# Side-chain changes in a nanobody against a Streptomyces PD(D/E)XK endonuclease domain protein

## The target and its site

The target is a PD(D/E)XK endonuclease domain-containing protein from Streptomyces; the sequence shown may cover only one domain.

Target sequence: MEKKLSPKARGELTEAIVLAKLIEYGYSVSMPFGDNRRYDMIVDDGRQLHRVQVKTARDGRNAGTIEFNTVSVHPISGRKTRYDGQIEAFVAYHPGNHAFYWAPAAVCTGNVFRLRTAPAKNNQVYGTWLAEPYLLRPVT

Starting nanobody (VHH): EVQLVESGGGVVQPGGSLRLSCVASRISIRLKEMAWYRQTPGNQRDWLATIIPDDNTAYADSVKGRFTVSRDNAKNTVYLQMNSLRPEDTALYYCRDDGGGYWGQGTLVTVSS

Folding the sequences together gives this model.
């Protein structure tokens, strides 16, 4: 499907893809009734219930980086609203890499969470985080 | 001011082990992405290992299987267990709060026969 999806349709597609991966990885997932909640799903790893917001990740400005928003943006006013106290984690899917990330909300302190997909050999990693530890992992 | 203080470096024979510690003050490591790096003279600092709040880890290929990063949030301390040490592991080892950009002063590890 090469057609550009609306933001809503893209979000729905990403949620479906993430749901399938979470089930594949052994998580139990509950979907809230309605669609005005600050989380998209409840993810149960057998130990805790996590309120999860699903995001579509995009290529970052620099090569080898990806990023996703950690705020919601009001479609008319452009107001950015954080998820503090409303979710435990973001689950992000990057379509280009076919990769899934679990980012605890507490480490996402800005409006955008930026990952680098290659190890850095210098200290020029300002504003980005190594991607590997954030990869979604099978339930343990 | 935020401070990271590394310790546990020293001289060890090839095949030996060392455990490095990084004690943080004026910040809590609990919600931080913490990492270890090393540097040889004339070179940039090389990333070795990272640990994040869920205790997920990642390692550089050069140390995978030999080094283990861990932490103790109650002691506000990050550790690097280094096993099967080789002469090429000789370097100044740094702890870093990758998010805040804070570096420790480094602890020297020398591996020689």
């Amino acid at each position: 499907m090469e057609k550009k999806l609306s933001p809503k349709a893209r979000g729905e597609l990403t949620e479906a893809i993430v749901l399938a991966k979470l089930i594949e990885y052994g998580y139990s997932v509950s979907m809230p009734f309605g669609d005005n909640r600050r989380y998209d799903m409840i993810v149960d790893d057998g130990r805790q219930l996590h309120r999860v917001q699903v995001k579509t990740a995009r290529d970052g400005r620099n090569a080898g980086t990806i990023e996703f928003n950690t705020v919601s943006v009001h479609p008319i006013s452009g107001r950015k609203t954080r998820y503090d106290g409303q979710i435990e984690a973001f689950v992000a899917y990057h379509p280009g890499n076919h990769a899934f990330y679990w980012a605890p909300a507490a480490v996402c302190t800005g409006n955008v969470f930026r990952l680098r997909t290659a190890p850095a050999k210098n200290n020029q990693v300002y504003g980005t985080w190594l991607a590997e530890p954030y990869l979604l992992r099978p339930v343990t | 001011e935020v401070q990271l203080v590394e310790s546990g470096g020293g001289v060890v024979q090839p095949g030996g082990s060392l455990r490095l510690s990084c004690v943080a003050s004026r910040i809590s490591i609990r919600l931080k992405e913490m990492a270890w790096y090393r540097q040889t003279p004339g070179n940039q600092r090389d990333w070795l290992a990272t640990i994040i709040p869920d205790d997920n880890t990642a390692y550089a290929d050069s140390v995978k299987g030999r080094f283990t990063v861990s932490r103790d949030n109650a002691k506000n301390t990050v550790y690097l267990q280094m096993n099967s040490l080789r002469p090429e592991d000789t370097a100044l080892y740094y702890c870093r709060d990758d998010g805040g950009g804070y570096w420790g002063q480094g602890t020297l590890v020398t591996v020689s026969s």

Numbering is sequential along each chain, without an antibody numbering scheme. The site lies toward the target's C-terminus and includes helical residues (Ala106, Val107, Glu132 to Tyr134), strand residues (Pro104, Arg116) and loops bearing Pro119, Asn123, Trp129, Leu130 and Arg137.

All structures and outcomes come from computer prediction rather than laboratory measurement. Each trial changes the working design, the best so far, and is compared with it. Changed residues are always the binder's.

## CDR2 beside target Val107

Trial 1 makes Pro53Val in CDR2, and predicted binding is much stronger. The proline touches only target Val107, whereas valine rests against both Val107 and Pro104. Binder Leu31 also gains contact with Val107, although binder Glu33 loses a hydrogen bond to target Tyr134. The branched side chain probably fills this nonpolar patch better, and removing the proline ring may let the loop settle. Val53 enters the working design.

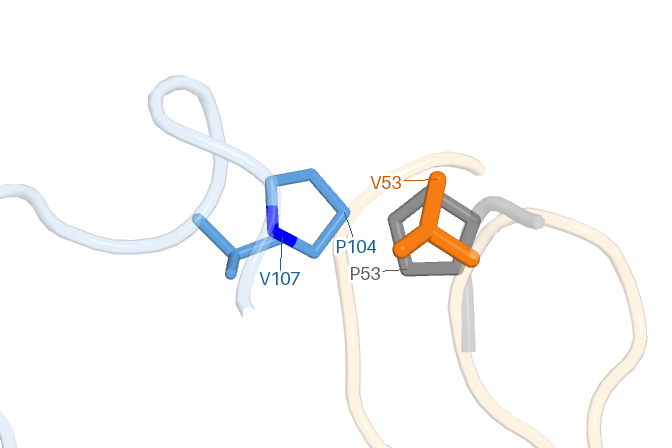
Pro53Val beside target Pro104 and Val107, with the old side chain gray, the new one orange and target residues blue. Dashes in these pictures mark polar contacts in a single prediction; some don't hold up in repeat predictions, and the text doesn't count them.

## Contacts across the three CDRs

In trial 2, Leu31Gln + Thr57Ile + Asp98Ser, the modelled interface deteriorates sharply, and the binder has no reliable placement. In the working design, CDR1's Leu31 covers target Ala106 and Val107, the backbone of CDR2's Thr57 hydrogen-bonds to target Arg137, and CDR3's Asp98 forms a salt bridge with target Arg116. A polar amide on a nonpolar patch and a lost charge pair are both plausible costs, but they cannot be separated.

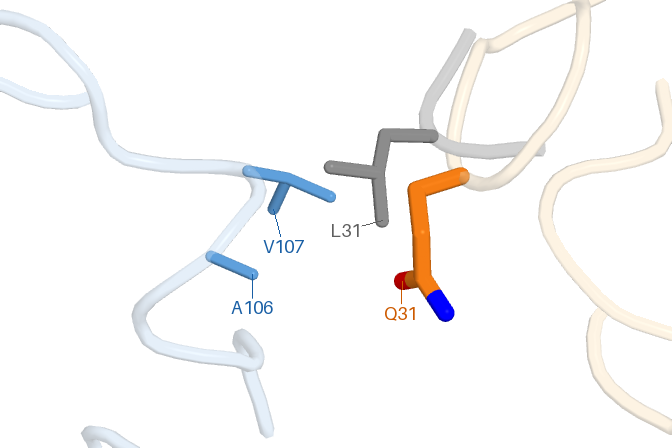
Leu31Gln near target Ala106 and Val107, with the variant laid onto the working design's pose.

Trial 3, Thr50Leu + Ile52Val + Asp98Met, is far less likely to bind, by the model, and its position on the target is uncertain. CDR2's Thr50 normally meets target Leu130, while Ile52 lies against target Pro133 and Tyr134. Leucine may crowd the first contact and valine underfill the second. Methionine, like serine, cannot supply a negative charge to target Arg116.

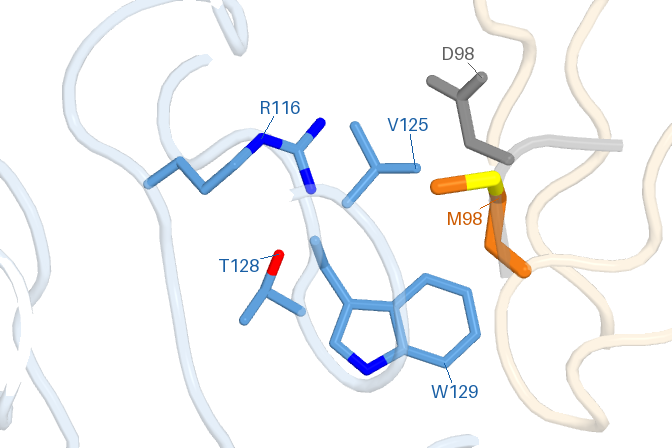
Asp98Met with target Arg116, Val125, Thr128 and Trp129.

The predicted effect of Ile52Leu + Asn56Leu + Arg96Leu, trial 4, is strongly negative, and no dependable complex emerges. Asn56 in CDR2 and Arg96 in CDR3 hydrogen-bond to the backbone of target Pro133 and Asn123, respectively, which a leucine side chain cannot do. Position 52 stays nonpolar but branches differently. Any of these could contribute.

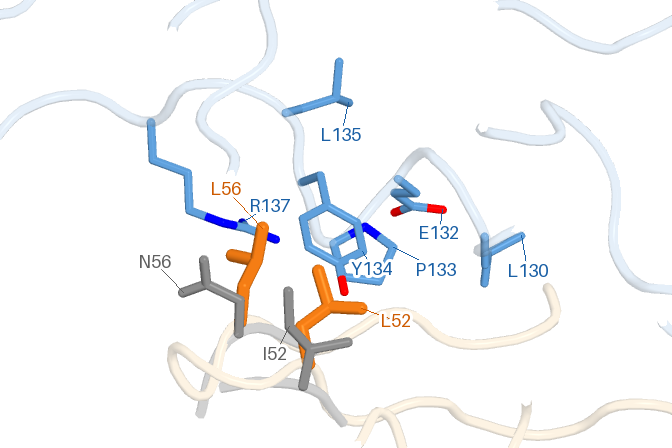
Asn56Leu and Ile52Leu near target Pro133, Tyr134 and Arg137, superimposed on the working design's pose.

With Leu31Phe + Val53Phe + Asp54Leu in trial 5, predicted binding is much weaker and the docking is unresolved. Leu31 and Val53 share target Val107, so two aromatic rings may overfill the space around it. CDR2's Asp54 only grazes target Pro104, and its part in the result is unknown.

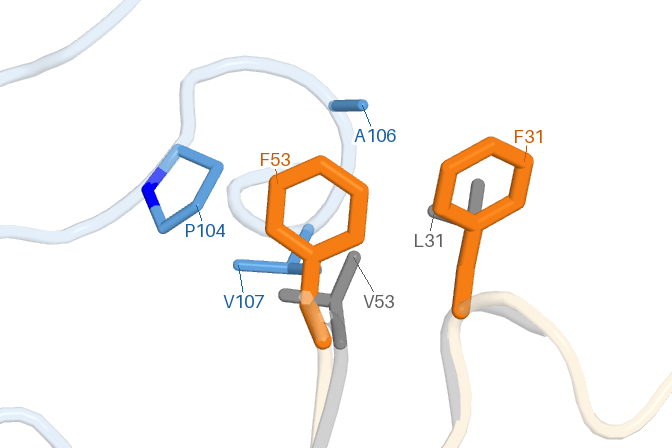
Val53Phe and Leu31Phe near target Pro104, Ala106 and Val107, overlaid on the working design's pose.

## CDR3 and the target loop from Asn123 to Trp129

Trial 6 makes Gly99Met in CDR3, and the modelled interface deteriorates greatly. Glycine just brushes target Trp129, while methionine lies across Gly127, Thr128 and Trp129. The added contacts do not explain the result, though losing glycine's backbone freedom may carry a cost in this setting. The working design keeps Gly99.

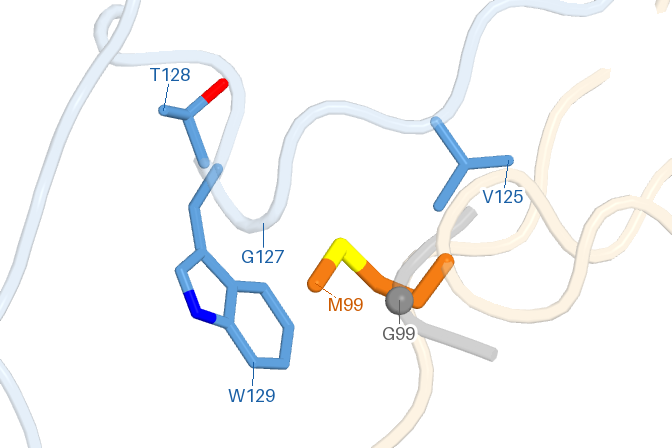
Gly99Met with target Val125, Gly127, Thr128 and Trp129.

Trial 7, Arg96Ile, has a negative predicted effect. Arginine's hydrogen bond to the backbone of target Asn123 disappears, and isoleucine finds no lasting contact. Binder Tyr37 and Gly99 gain hydrogen bonds to the backbone of target Ala120 and Gly127, respectively, while binder Asn56 loses its packing against target Pro133. The new bonds apparently fail to offset the losses.

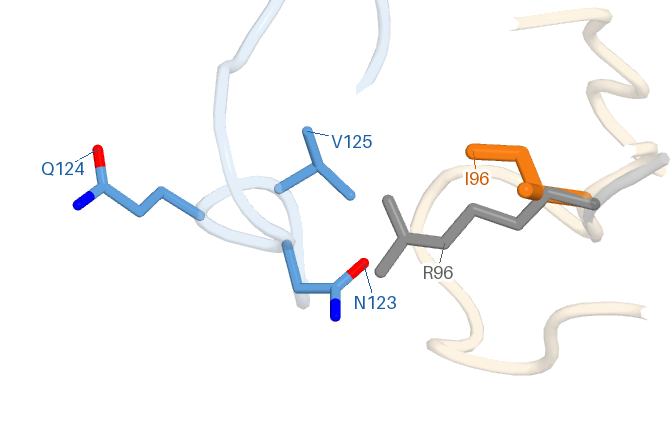
Arg96Ile with target Asn123, Gln124 and Val125.

Leu31Pro + Arg96His + Gly99Ile, trial 8, makes the design far less likely to bind, by the model, with no clear binding geometry. Proline constrains CDR1 and offers less reach toward target Ala106 and Val107. Histidine may fall short of target Asn123, and isoleucine adds rigid bulk beside target Trp129. Their individual effects remain unknown.

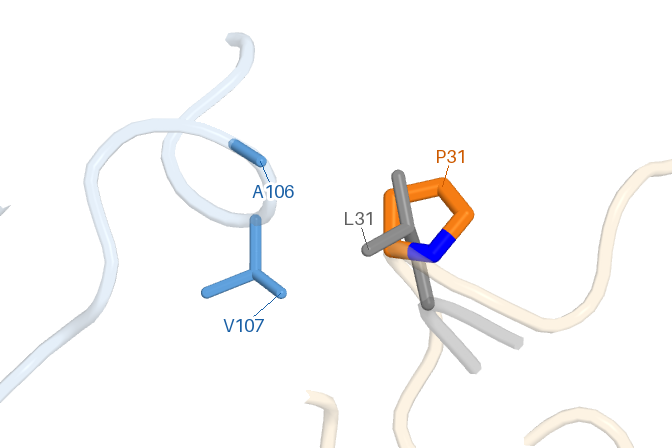
Leu31Pro beside target Ala106 and Val107.

Trial 9 combines Leu31Ala + Arg96Tyr + Gly99Asp, and predicted binding is much weaker. The binder again lacks a trustworthy placement, so explanations are tentative. Alanine removes most of the side chain covering target Ala106 and Val107, tyrosine replaces the flexible donor to target Asn123, and aspartate brings charge near target Trp129.

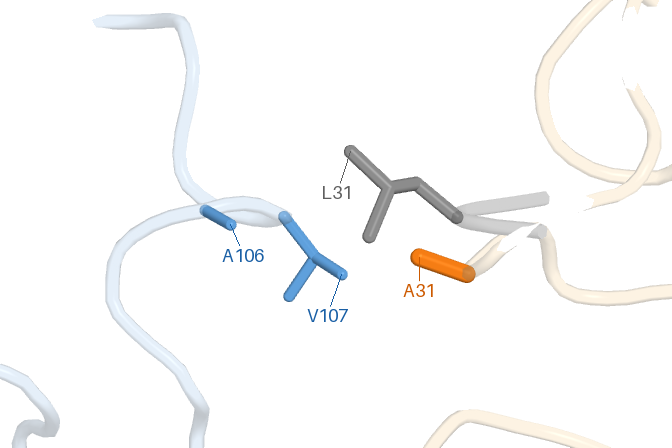
Leu31Ala near target Ala106 and Val107, laid onto the working design's pose.

For Arg96Trp, trial 10, the predicted effect is strongly negative, and the complex cannot be modelled with confidence. Tryptophan has a hydrogen-bond donor, but its rigid ring probably cannot present it to the backbone of target Asn123 as arginine's long chain does.

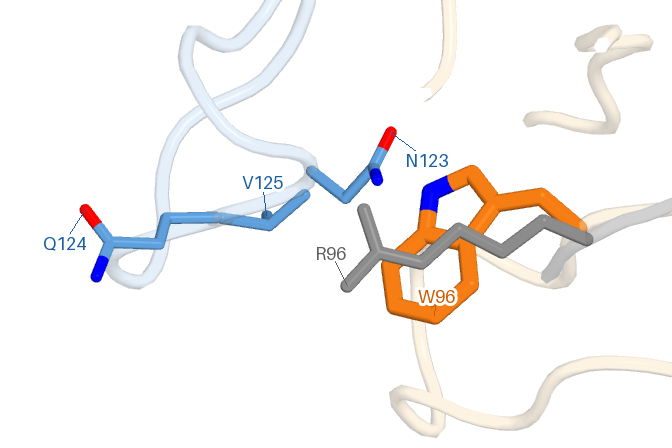
Arg96Trp near target Asn123, Gln124 and Val125, superimposed on the working design's pose.

## Polar contacts with target Arg116, Pro133 and Asn123

In trial 11, Glu33Asp + Asp54Gly + Ala58Ser, the modelled interface deteriorates severely, leaving no settled orientation. CDR1's Glu33 ordinarily pairs with target Arg116, hydrogen-bonds to the backbone of Leu130, and lies against Trp129 and Leu130. Aspartate keeps the charge but may be too short for all these roles. Glycine could also loosen CDR2, while serine adds polarity where that loop's Ala58 meets target Glu132 and Pro133.

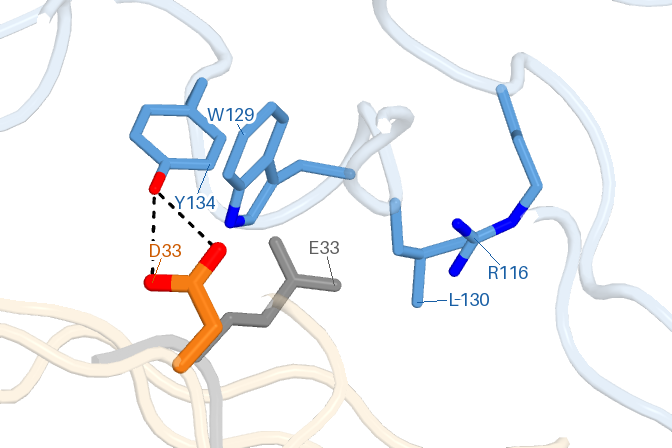
Glu33Asp with target Arg116, Trp129, Leu130 and Tyr134.

Trial 12, Leu31Phe + Val53Phe + Asn56Arg, gives much weaker predicted binding and no credible docking. The phenylalanine pair recurs from trial 5, consistent with crowding, though it is never tested alone. Asn56 touches target Pro133 and Arg137, so arginine here may also disturb the backbone hydrogen bond and bring two positive charges together.

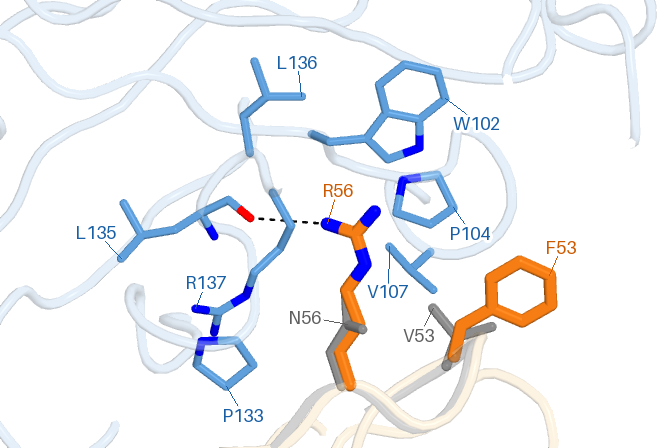
Asn56Arg and Val53Phe with target Pro104, Val107, Pro133 and Arg137.

With Arg96Asn in trial 13, the design is far less likely to bind, by the model, and its placement is uncertain. Asparagine is polar but short and uncharged. Together with the isoleucine and tryptophan results, this suggests that the contact with target Asn123 depends on arginine's combination of reach and donor groups, and perhaps its charge.

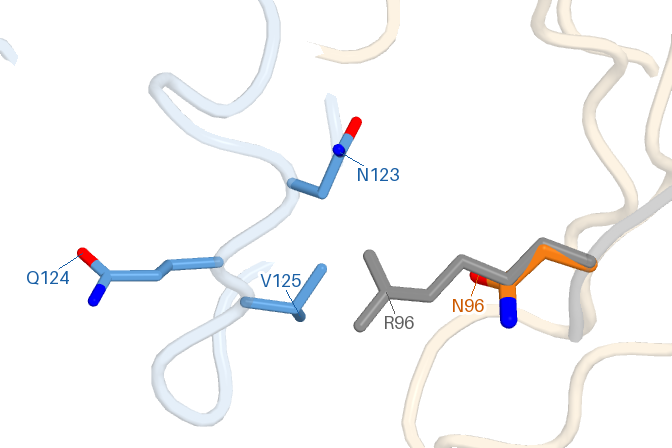
Arg96Asn near target Asn123, Gln124 and Val125, overlaid on the working design's pose.

## The surfaces around target Pro104, Trp129 and Ala106

Trial 14 makes Asp54Thr + Thr57Ser + Gly99Met, and the modelled interface improves greatly. Thr54 removes a charge and lightly touches target Pro133 as well as Pro104. Ser57 preserves the backbone hydrogen bond to target Arg137. Met99 spans target Gly127, Thr128 and Trp129, and binder Arg96 now also packs against target Asn123.

Methionine makes the same contacts in trial 6, where its predicted effect alone is strongly negative. One or both CDR2 changes therefore seem necessary, although the contacts do not reveal why. All three enter the working design.

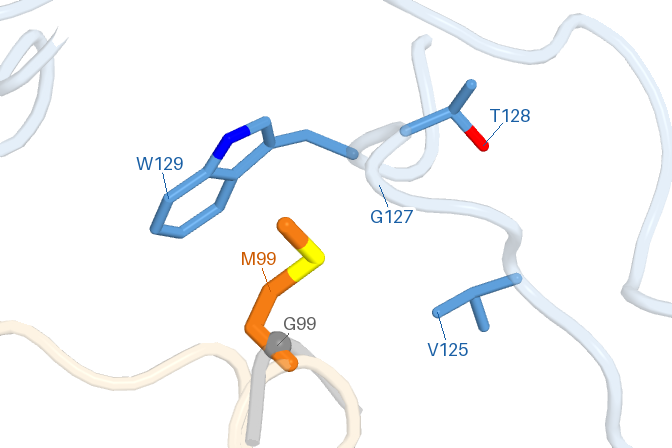
Gly99Met in trial 14, with target Val125, Gly127, Thr128 and Trp129.

Trial 15 makes Thr54Ser, and predicted binding is weaker. Serine loses threonine's light contacts with target Pro104 and Pro133, and binder Arg96 no longer packs against target Asn123. The side chains differ by one methyl group, which may help seat CDR2 near the two prolines. Thr54 stays.

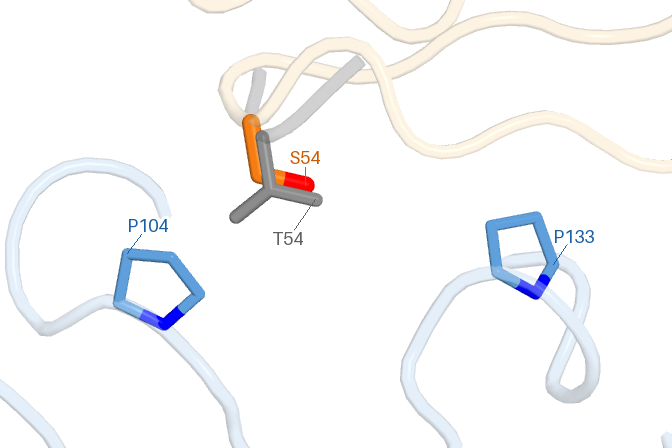
Thr54Ser with target Pro104 and Pro133.

The predicted effect of Leu31Trp, trial 16, is strongly negative. Tryptophan retains contact with target Ala106 but loses Val107, and binder Met99 loses target Thr128. The large ring probably fits this patch poorly and may shift the binder enough to disturb CDR3. Leu31 stays.

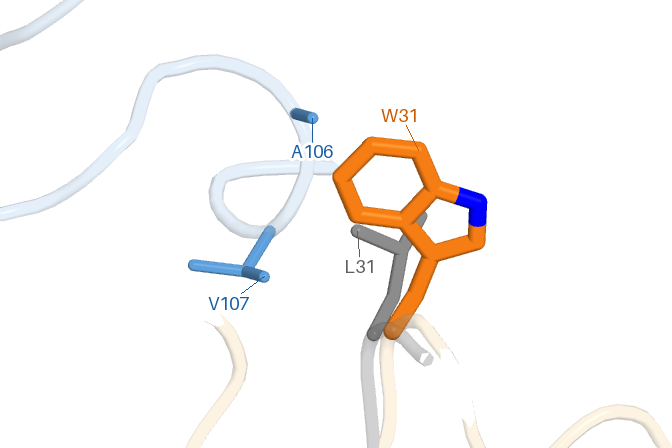
Leu31Trp beside target Ala106 and Val107.

## The complex as a whole

The best design is that of trial 14, carrying Pro53Val + Asp54Thr + Thr57Ser + Gly99Met. Its interface is modelled with confidence, and predicted binding is much stronger than at the start.

Final sequence: EVQLVESGGGVVQPGGSLRLSCVASRISIRLKEMAWYRQTPGNQRDWLATIIVTDNSAYADSVKGRFTVSRDNAKNTVYLQMNSLRPEDTALYYCRDDMGGYWGQGTLVTVSS

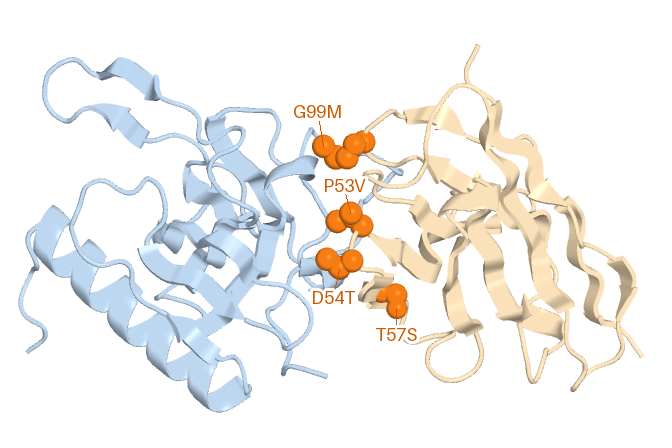
The final complex, with the target pale blue, the binder pale orange and side chains that differ from the start as orange spheres.

## What this target wants from a binder

The predictions favor medium-sized aliphatic side chains on the target's Pro104, Ala106 and Val107 patch: leucine at binder position 31 and valine at 53, with threonine preferred over serine at 54. They also favor Arg96 reaching the backbone of target Asn123. Met99 belongs to the favored design together with Thr54 and Ser57, but is disfavored alone.

Other contacts have less direct support, because their residues are changed only in groups or not at all. Binder Glu33 and Asp98 supply negative charge to target Arg116. Binder Thr50, Ile52 and Ala58 cover the surface from target Leu130 to Tyr134, while Asn56 and the backbone at 57 hydrogen-bond to target Pro133 and Arg137, respectively. In the framework, Trp47 rests on target Pro119 and Leu130, Gln44 bonds to target Asn122, and Trp103 meets target Asn123.

The predictions argue against tryptophan at binder position 31 and against replacing Arg96. More tentatively, they disfavor paired aromatic rings at 31 and 53, shortening or neutralizing the acids facing target Arg116, and replacing Asn56. Extra nonpolar contact appears useful only where it fits the rest of the interface.